Side-chain substitutions in a nanobody against a Lactobacillaceae Zn-dependent protease

A glutamine near the end of a helix marked the site modelled on this Zn-dependent protease from Lactobacillaceae, with both CDR1 and CDR2 of the starting nanobody resting against it. All structures and outcomes came from comparing computed models, and none was measured.

Target sequence: MRKMTWLKTLAVFVVSLGLWGGPSVTSAAAATVTPFGAQRFAHDHATYVITTKSAYYRRIWQEAIQAWNQTGAFKFEAGTKRHAQIKLDTDSRQQAAMMGDNVGVTQYWAKNNDLTTVTSTLNPELMHAFGYSRADDEHVAEHELGHAMGLNHNPSKDSVMYYRDRSVGIQKVDVLGVEERYHTPAGESD

Starting nanobody: QGQLVESGGGLVQPGGSLRLSCADAGSGFELAILGWYRQAPGKERELVARIGVLDVAKYADFVKGRFTISRDNAKSTLYLQMNSLKPEDTAMYYCAKEDTDNVENIKTYWGQGTRVTVSA

Predicted structure:
């Protein structure tokens, strides 16, 4: 029996109440390049399909796809329901219960650290409950696509990969992170 | 739509420099992926350098730090600064604009090319 090694890593995006202390001091220090884990797609491109029935969230996913594609670091290509590597959706009632306090979740399957299937899911009820704007919703979708490509959370709030602030979209440090991820062999992280 | 016009090519001695320009008379320059490609006689067209919306550049391995791609969105112009030129850099150089507005039908627009000749 041939065993296929499947790693299901739940990338969890948690929205916390802003209990961050003290006023920020603007620093001239270089921003932290967004880190990445061991898994990646085999190439710097992958196929996707948008499966949500919501016209609104379909547009949100399309805009997030366009935003990443415009960077040139990775290409998301339209695929079919049967063969797409990435499935983009909104939660069902059952999925919402499993997401807890997370407005977005990315789950994936890998073989030898090469991603084969990724599912990214938004939680509309939670985003609405948190008072997210349309721009905030779109930034969550960008963040989940970052996870789909293999990015981890960035400790800097000036990154779309920051774990709780939705005020910024893709930043240069996130693009550099994707470039480094896809010039680093699968199985190696930063 | 894209209309791309390259300029700045010419004849130069080994070790010399050239700056290529690509003016875009079309729309969407600031949101496009922009690139320089080259094609030597009898060879396939190959990527030289490319730059995306947030100005992160990617270079072919043969560039080895000799070339710098840049863009000026205010002038809708793409540049390639080429230094330390070698005879093997002799080729037609093409500007490319990849329009990603429709994620289901990505279009690439090409210029007509500018010739670079590096010889003693």
């Amino acid at each position: 029996m041939r065993k296929m090694t499947w790693l299901k890593t739940l990338a969890v995006f948690v929205v916390s109440l802003g209990l961050w202390g003290g006023p920020s001091v603007t620093s001239a220090a270089a921003a932290t390049v967004t880190p990445f884990g061991a898994q990646r797609f085999a190439h710097d491109h992958a196929t996707y399909v948008i499966t949500t029935k919501s016209a609104y969230y379909r547009r949100i996913w399309q805009e997030a796809i366009q935003a990443w594609n415009q960077t040139g670091a990775f290409k998301f290509e339209a695929g079919t329901k049967r063969h797409a590597q990435i499935k983009l959706d909104t939660d069902s009632r059952q999925q919402a219960a499993m997401m807890g306090d997370n407005v977005g979740v990315t789950q994936y399957w890998a073989k030898n650290n090469d991603l084969t299937t990724v599912t990214s899911t938004l939680n509309p009820e939670l985003m609405h409950a948190f008072g997210y704007s349309r721009a905030d919703d779109e930034h969550v979708a960008e963040h989940e696509l970052g996870h789909a490509m293999g990015l981890n959370h960035n400790p800097s709030k000036d990154s779309v990969m920051y774990y709780r602030d939705r005020s910024v979209g893709i930043q240069k440090v996130d693009v550099l992170g994707v470039e480094e991820r896809y010039h680093t062999p699968a199985g190696e992280s930063d | 739509q894209g209309q791309l016009v390259e300029s700045g090519g010419g004849l130069v001695q080994p070790g010399g420099s050239l700056r290529l320009s690509c003016a875009d008379a079309g729309s969407g320059f600031e949101l496009a992926i922009l690139g320089w490609y080259r094609q030597a006689p009898g060879k396939e067209r190959e990527l030289v350098a490319r730059i995306g919306v947030l100005d992160v550049a990617k270079y072919a391995d043969f560039v080895k730090g000799r070339f710098t791609i840049s863009r000026d969105n205010a002038k809708s112009t793409l540049y390639l600064q080429m230094n330390s030129l070698k005879p093997e850099d002799t080729a037609m150089y093409y500007c490319a604009k990849e329009d990603t507005d429709n994620v289901e039908n990505i279009k690439t627009y090409w210029g007509q090319g500018t010739r670079v000749t590096v010889s003693a």

Numbering ran sequentially along each chain, following no antibody scheme. The glutamine, target Q70, shared a backbone hydrogen bond with binder V53. CDR2 also covered target residues between I170 and E179, while CDR3 lay along target I65, Q66 and N69. Each step modified the best design so far, termed the reference.

1. V56M/V103L altered binder V56, which lay against target K172, V175, L176 and E179, and V103, which met target I65 and Q66. With the reference as the baseline, the pair sharply lowered predicted affinity. No reliable pose emerged; added bulk may have crowded either site.

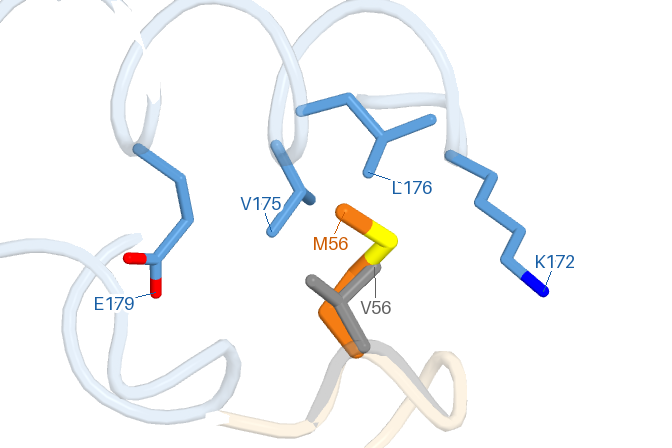
V56M overlaid on the reference pose near target K172, V175, L176 and E179, with the old side chain gray, the new orange and the target's residues blue. Each close-up shows one of several predicted models, with close polar atoms joined by dashes; only those that persist from model to model count as bonds in the text.

2. L54Q/K58Y/E104W replaced a leucine touching target I170, Q171 and V175, a lysine salt-bridged to target D44, and a glutamate grazing target A78. The nanobody ended up binding far worse in the prediction. Its placement was uncertain, plausibly because a hydrophobic contact and a charge pair were disturbed together.

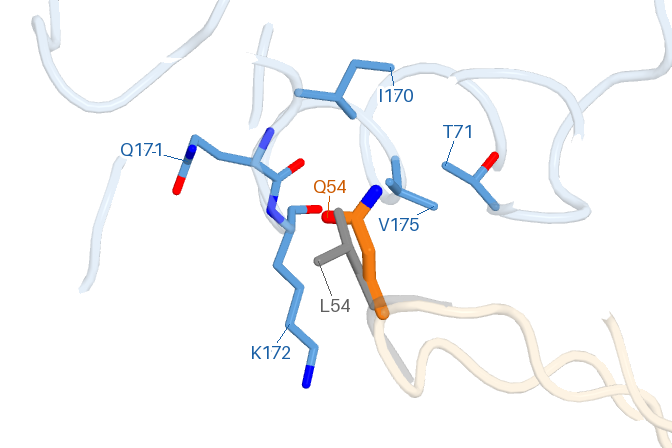
L54Q overlaid on the reference pose near target I170, Q171 and V175.

3. L31K/V103N changed the binder leucine beside target Q70 and the valine on target I65 and Q66. Predicted affinity increased, and the variant became the reference. K31 only brushed Q70, whereas N103 kept the packing and hydrogen-bonded to the backbone of target Q62. Target Q66 exchanged its bond with binder D101 for one with the T100 backbone. A small amide may suit this partly polar helix face, although neither substitution was tested alone.

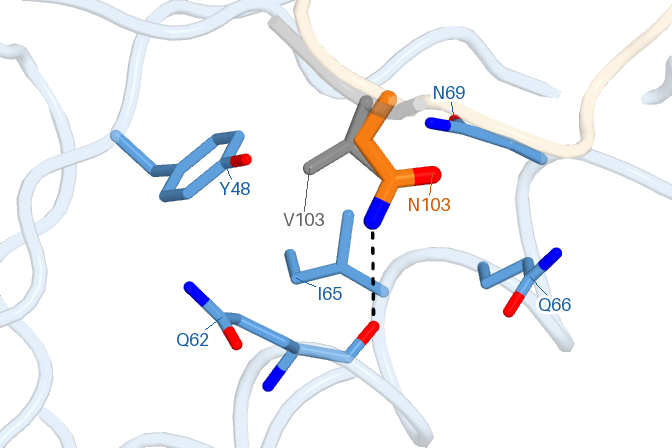
V103N beside target Q62, I65 and Q66.

4. G52T/V56M enlarged a glycine skimming target Q70 and T71 and the valine on the target's K172–E179 stretch. Against the reference, this greatly lowered computed affinity. T52 pressed on T71 and M56 missed E179. The V53 backbone bond to target Q70 disappeared, as did the contacts of L54 with target I170 and K58 with target D44, suggesting that extra volume displaced CDR2.

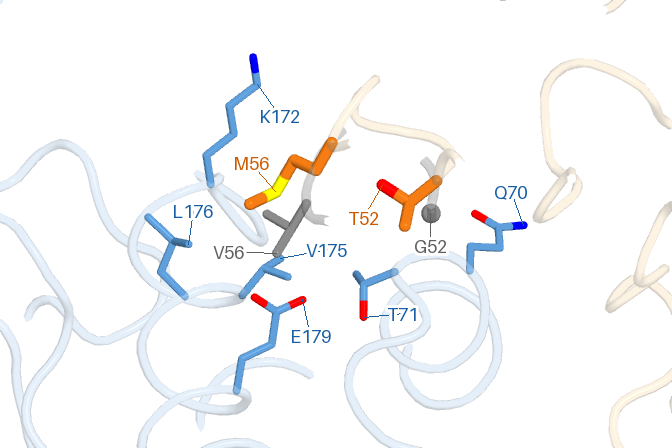
G52T/V56M beside target Q70, T71, K172, V175 and L176.

5. V53A/D55G/D101S trimmed the valine bonded to target Q70 and aspartates lightly touching target K172 and Q66, respectively. The nanobody ended up with better predicted binding, and all three substitutions were carried forward. A53 retained the bond and packing, G55 had no lasting contact, and S101 still grazed Q66. V56 lost target E179 and T100 its bond to Q66, so the contacts did not explain the gain.

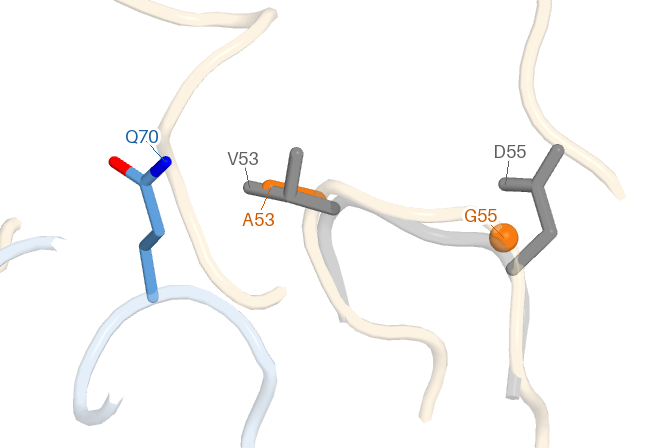
V53A/D55G with target Q70.

6. L54M/A57K/T100V affected the leucine on target I170, an alanine without a stable partner, and the threonine on target N69. Modelled affinity decreased steeply relative to the reference. The complex was too uncertain to reveal which substitution was responsible.

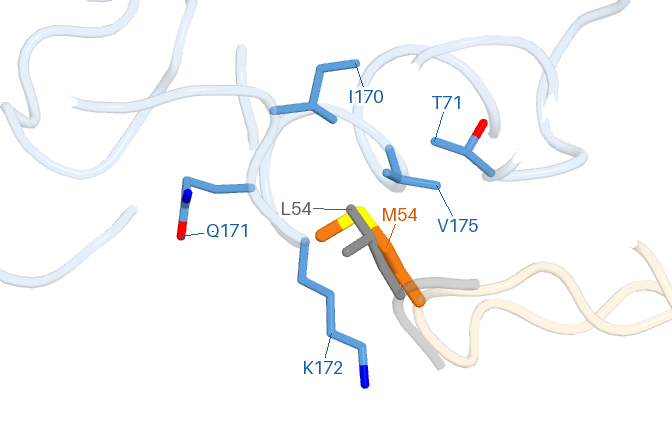
L54M near target T71, I170 and V175.

7. I33V/K58R changed an isoleucine resting on target Q70 and G72 and a lysine by then only skirting target D44, G72 and E179. Taking the reference as baseline, the pair raised predicted affinity and was retained. V33 kept both contacts, while R58 lay against target E179 and H183 and formed a salt bridge with E179. The binder backbone at T100 and S101 also bonded to target Q66. Arginine's longer reach and broad charged group probably helped, though its share was not isolated.

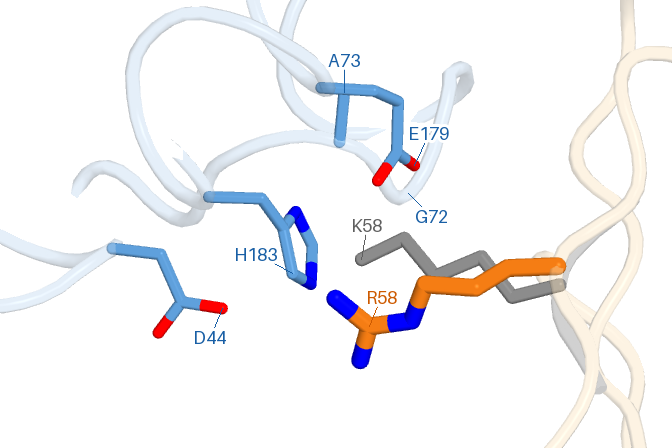
K58R among target D44, G72, E179 and H183.

8. L54F/T100G/N103W replaced the leucine on target I170, the threonine engaging target Q66 and N69, and the asparagine bonded to target Q62. The binder was predicted to end up binding much worse. F54 added target T71 and V175, but G100 lost N69, W103 merely leaned on Q62, and the pose shifted. The aromatic rings were perhaps too large for the earlier arrangement.

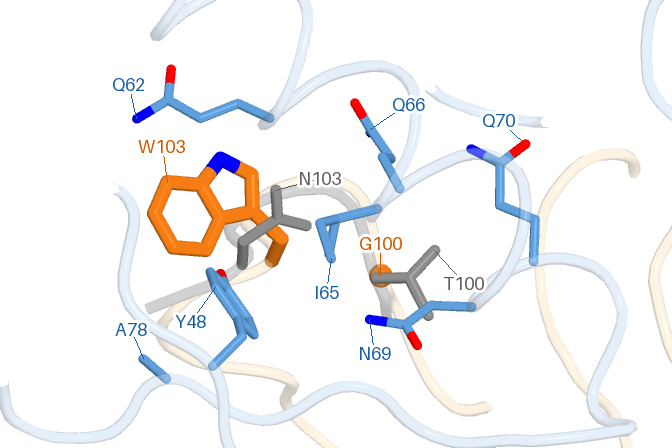
T100G/N103W near target Q62, I65, Q66 and N69.

9. G52N/V56L/N103Y enlarged the glycine near target Q70 and T71, the valine on target K172, V175 and L176, and the asparagine at target Q62. Expected affinity fell far below that of the reference. No dependable pose was found, consistent with limited room at one or more of these positions.

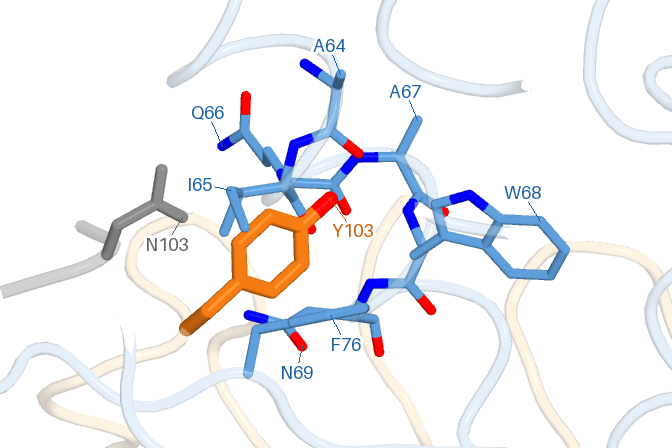
N103Y overlaid on the reference pose near target I65, Q66 and N69.

10. R50H/R58I/N103Q exchanged binder residues making polar links to the target's G72 backbone, E179 side chain and Q62 backbone, respectively. Compared with the reference, this severely lowered predicted affinity. The nanobody could not be placed with confidence, possibly because those links had helped orient it.

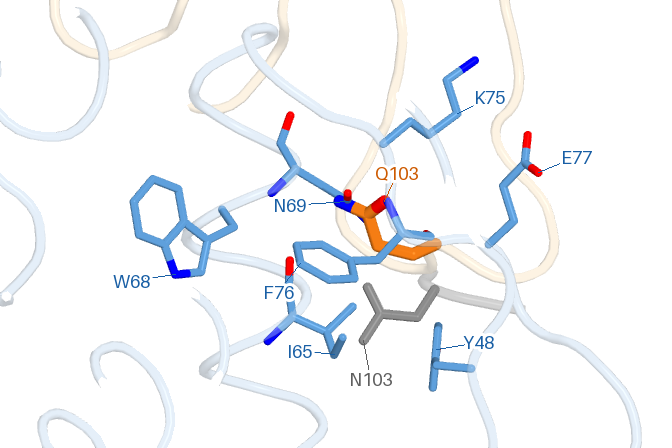
N103Q overlaid on the reference pose near target Y48, I65 and N69.

11. R58K/T100V/N103P altered the binder's partners for target E179 and H183, for Q66 and N69, and for Q62, I65 and Q66, respectively. Modelled binding ended up worse. K58 kept only H183, V100 touched target N69 and Q70, P103 met target Y48 and I65, and E104 settled on target A78. The new packing apparently failed to repay the lost salt bridge and hydrogen bonds.

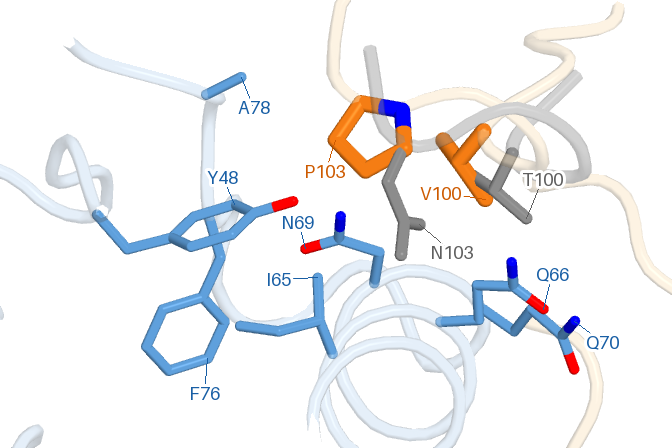
T100V/N103P beside target Y48, I65, N69 and Q70.

12. V33H/G52H substituted the valine on target Q70 and G72 and the glycine close to target Q70 and T71. Computed affinity decreased greatly from the reference level. No trustworthy pose remained, and the rings may not have fitted where the chains approached so closely.

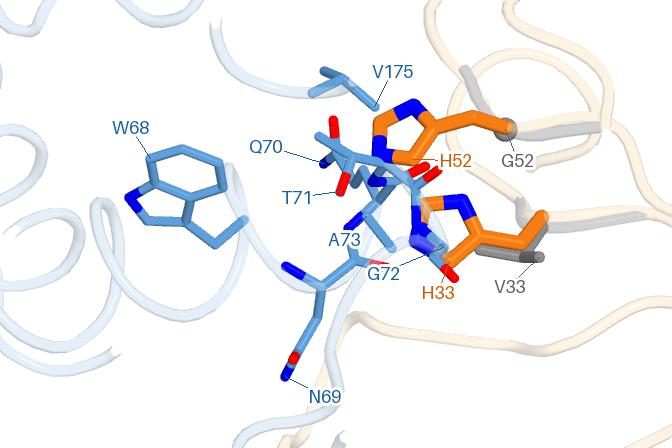
V33H/G52H overlaid on the reference pose near target Q70, T71 and G72.

13. T100V/N103P again replaced the binder residues hydrogen-bonded to target Q66 and Q62, this time leaving R58 intact. Set against the reference, the pair lowered predicted affinity. Both residues packed as in step 11 and both bonds were lost, although the model placed a backbone bond between P103 and target A78. A decline therefore did not require R58K.

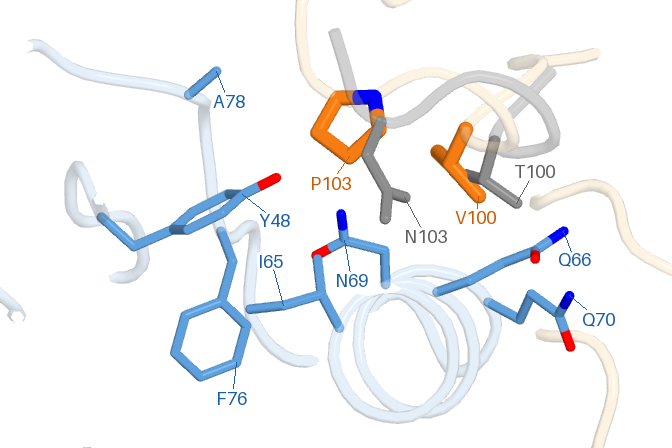
T100V/N103P with target Y48, I65, N69 and A78.

14. R50G/L54I/I106V changed the arginine bonded to target G72, the leucine on target I170 and the isoleucine on target K75. The nanobody ended up with far weaker predicted binding. G50 and V106 made no persistent contact, while I54 added target K172 and V175. R58 bonded to G72 but left target H183, and S101 lost its bond to target Q66. One arginine seemingly could not do the work of both.

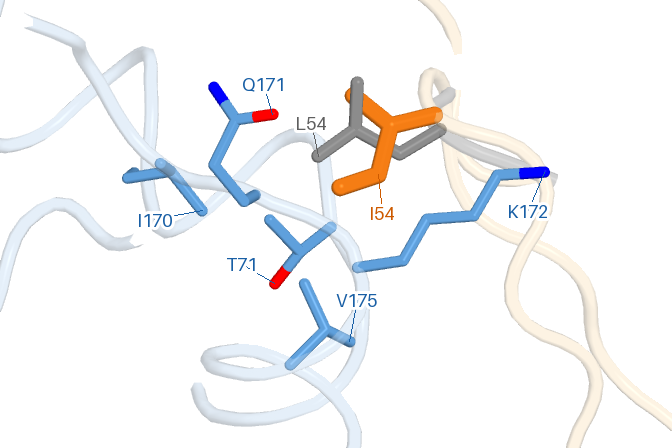
L54I beside target I170, K172 and V175.

15. L54I/R58L replaced the same leucine on target I170 and the arginine at target E179 and H183. Predicted affinity decreased relative to the reference. I54 touched target I170 and K172, L58 met target A73 and E179, and K31 slipped off target Q70. Leucine's inability to form the salt bridge was a likely contributor.

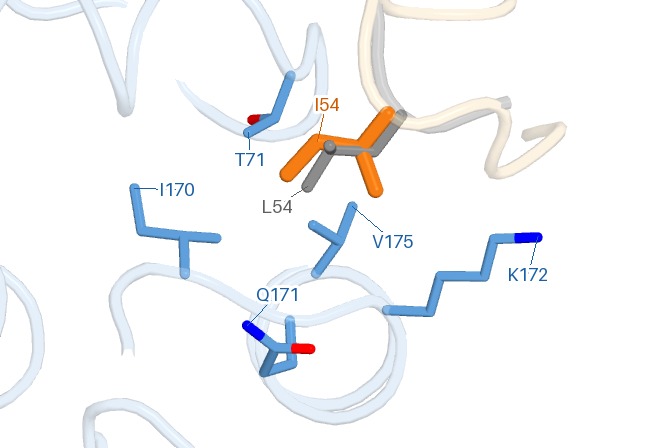
L54I near target I170, Q171 and K172.

16. R58K/N103P altered the binder's salt bridge partner for target E179 and its hydrogen bond donor to target Q62. From the reference baseline, the pair lowered modelled affinity. K58 paired with target D44 instead, P103 rested on target Y48 and I65, and T100 lost its bond to target Q66. Every variant containing N103P fared worse, which suggested a cost of proline without isolating it.

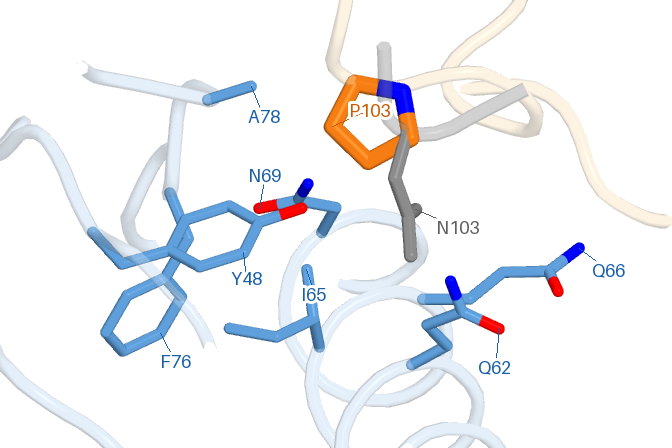
N103P among target Y48, Q62, I65 and Q66.

17. R50G/L54I changed the residues contacting target G72 and I170 while preserving binder I106. Binding ended up far worse in the model. G50 held no steady contact and I54 met target T71, I170 and K172; R58 left target H183, and T100 and S101 lost their bonds to target Q66. Since L54I had accompanied a smaller decline in step 15, removal of R50 was the likelier main cause.

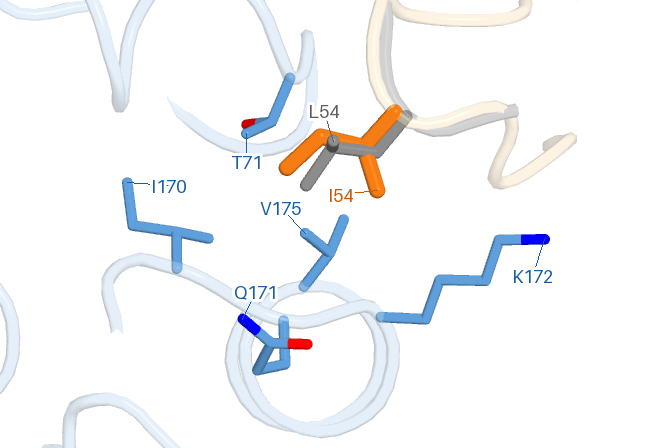
L54I with target T71, I170 and K172.

The best design was that of step 7, carrying L31K/I33V/V53A/D55G/K58R/D101S/V103N. Its interface was modelled with confidence, and its predicted binding was far better than that of the starting nanobody.

Final nanobody: QGQLVESGGGLVQPGGSLRLSCADAGSGFEKAVLGWYRQAPGKERELVARIGALGVARYADFVKGRFTISRDNAKSTLYLQMNSLKPEDTAMYYCAKEDTSNNENIKTYWGQGTRVTVSA

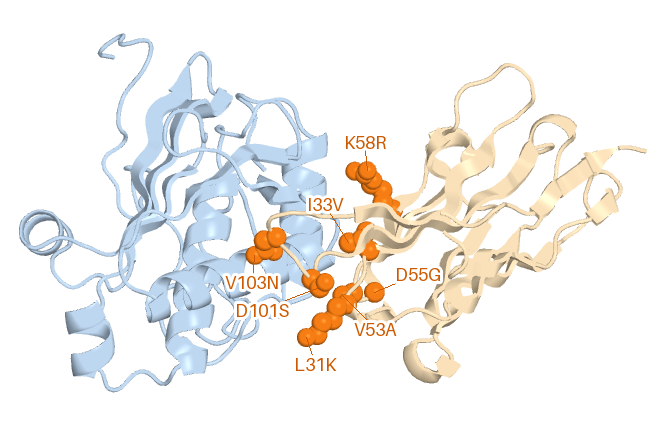
The whole final complex, with the target pale blue, the binder pale orange and side chains differing from the start as orange spheres.

Overall, the predictions favored compact binder residues around target Q70: valine at 33, glycine at 52 and alanine at 53, whose backbone supplied the hydrogen bond. Next to these, they favored moderately sized aliphatic side chains, with L54 on target I170 and V56 on target K172, V175 and L176. Arginine was preferred at 50, to reach the target's G72 backbone, and at 58, to pair with target E179. In CDR3, the preferred residues were small and polar, with T100 and S101 bonding through their backbones to target Q66 and N103 reaching target Q62. Binder E98, which was never varied, and I106 engaged target K75.

The predictions disfavored added bulk at 52 and 56, aromatic residues or proline at 103, and replacement of L54 or either arginine. These preferences were inferred from grouped substitutions, but additional packing repeatedly failed to compensate for lost polar bonds.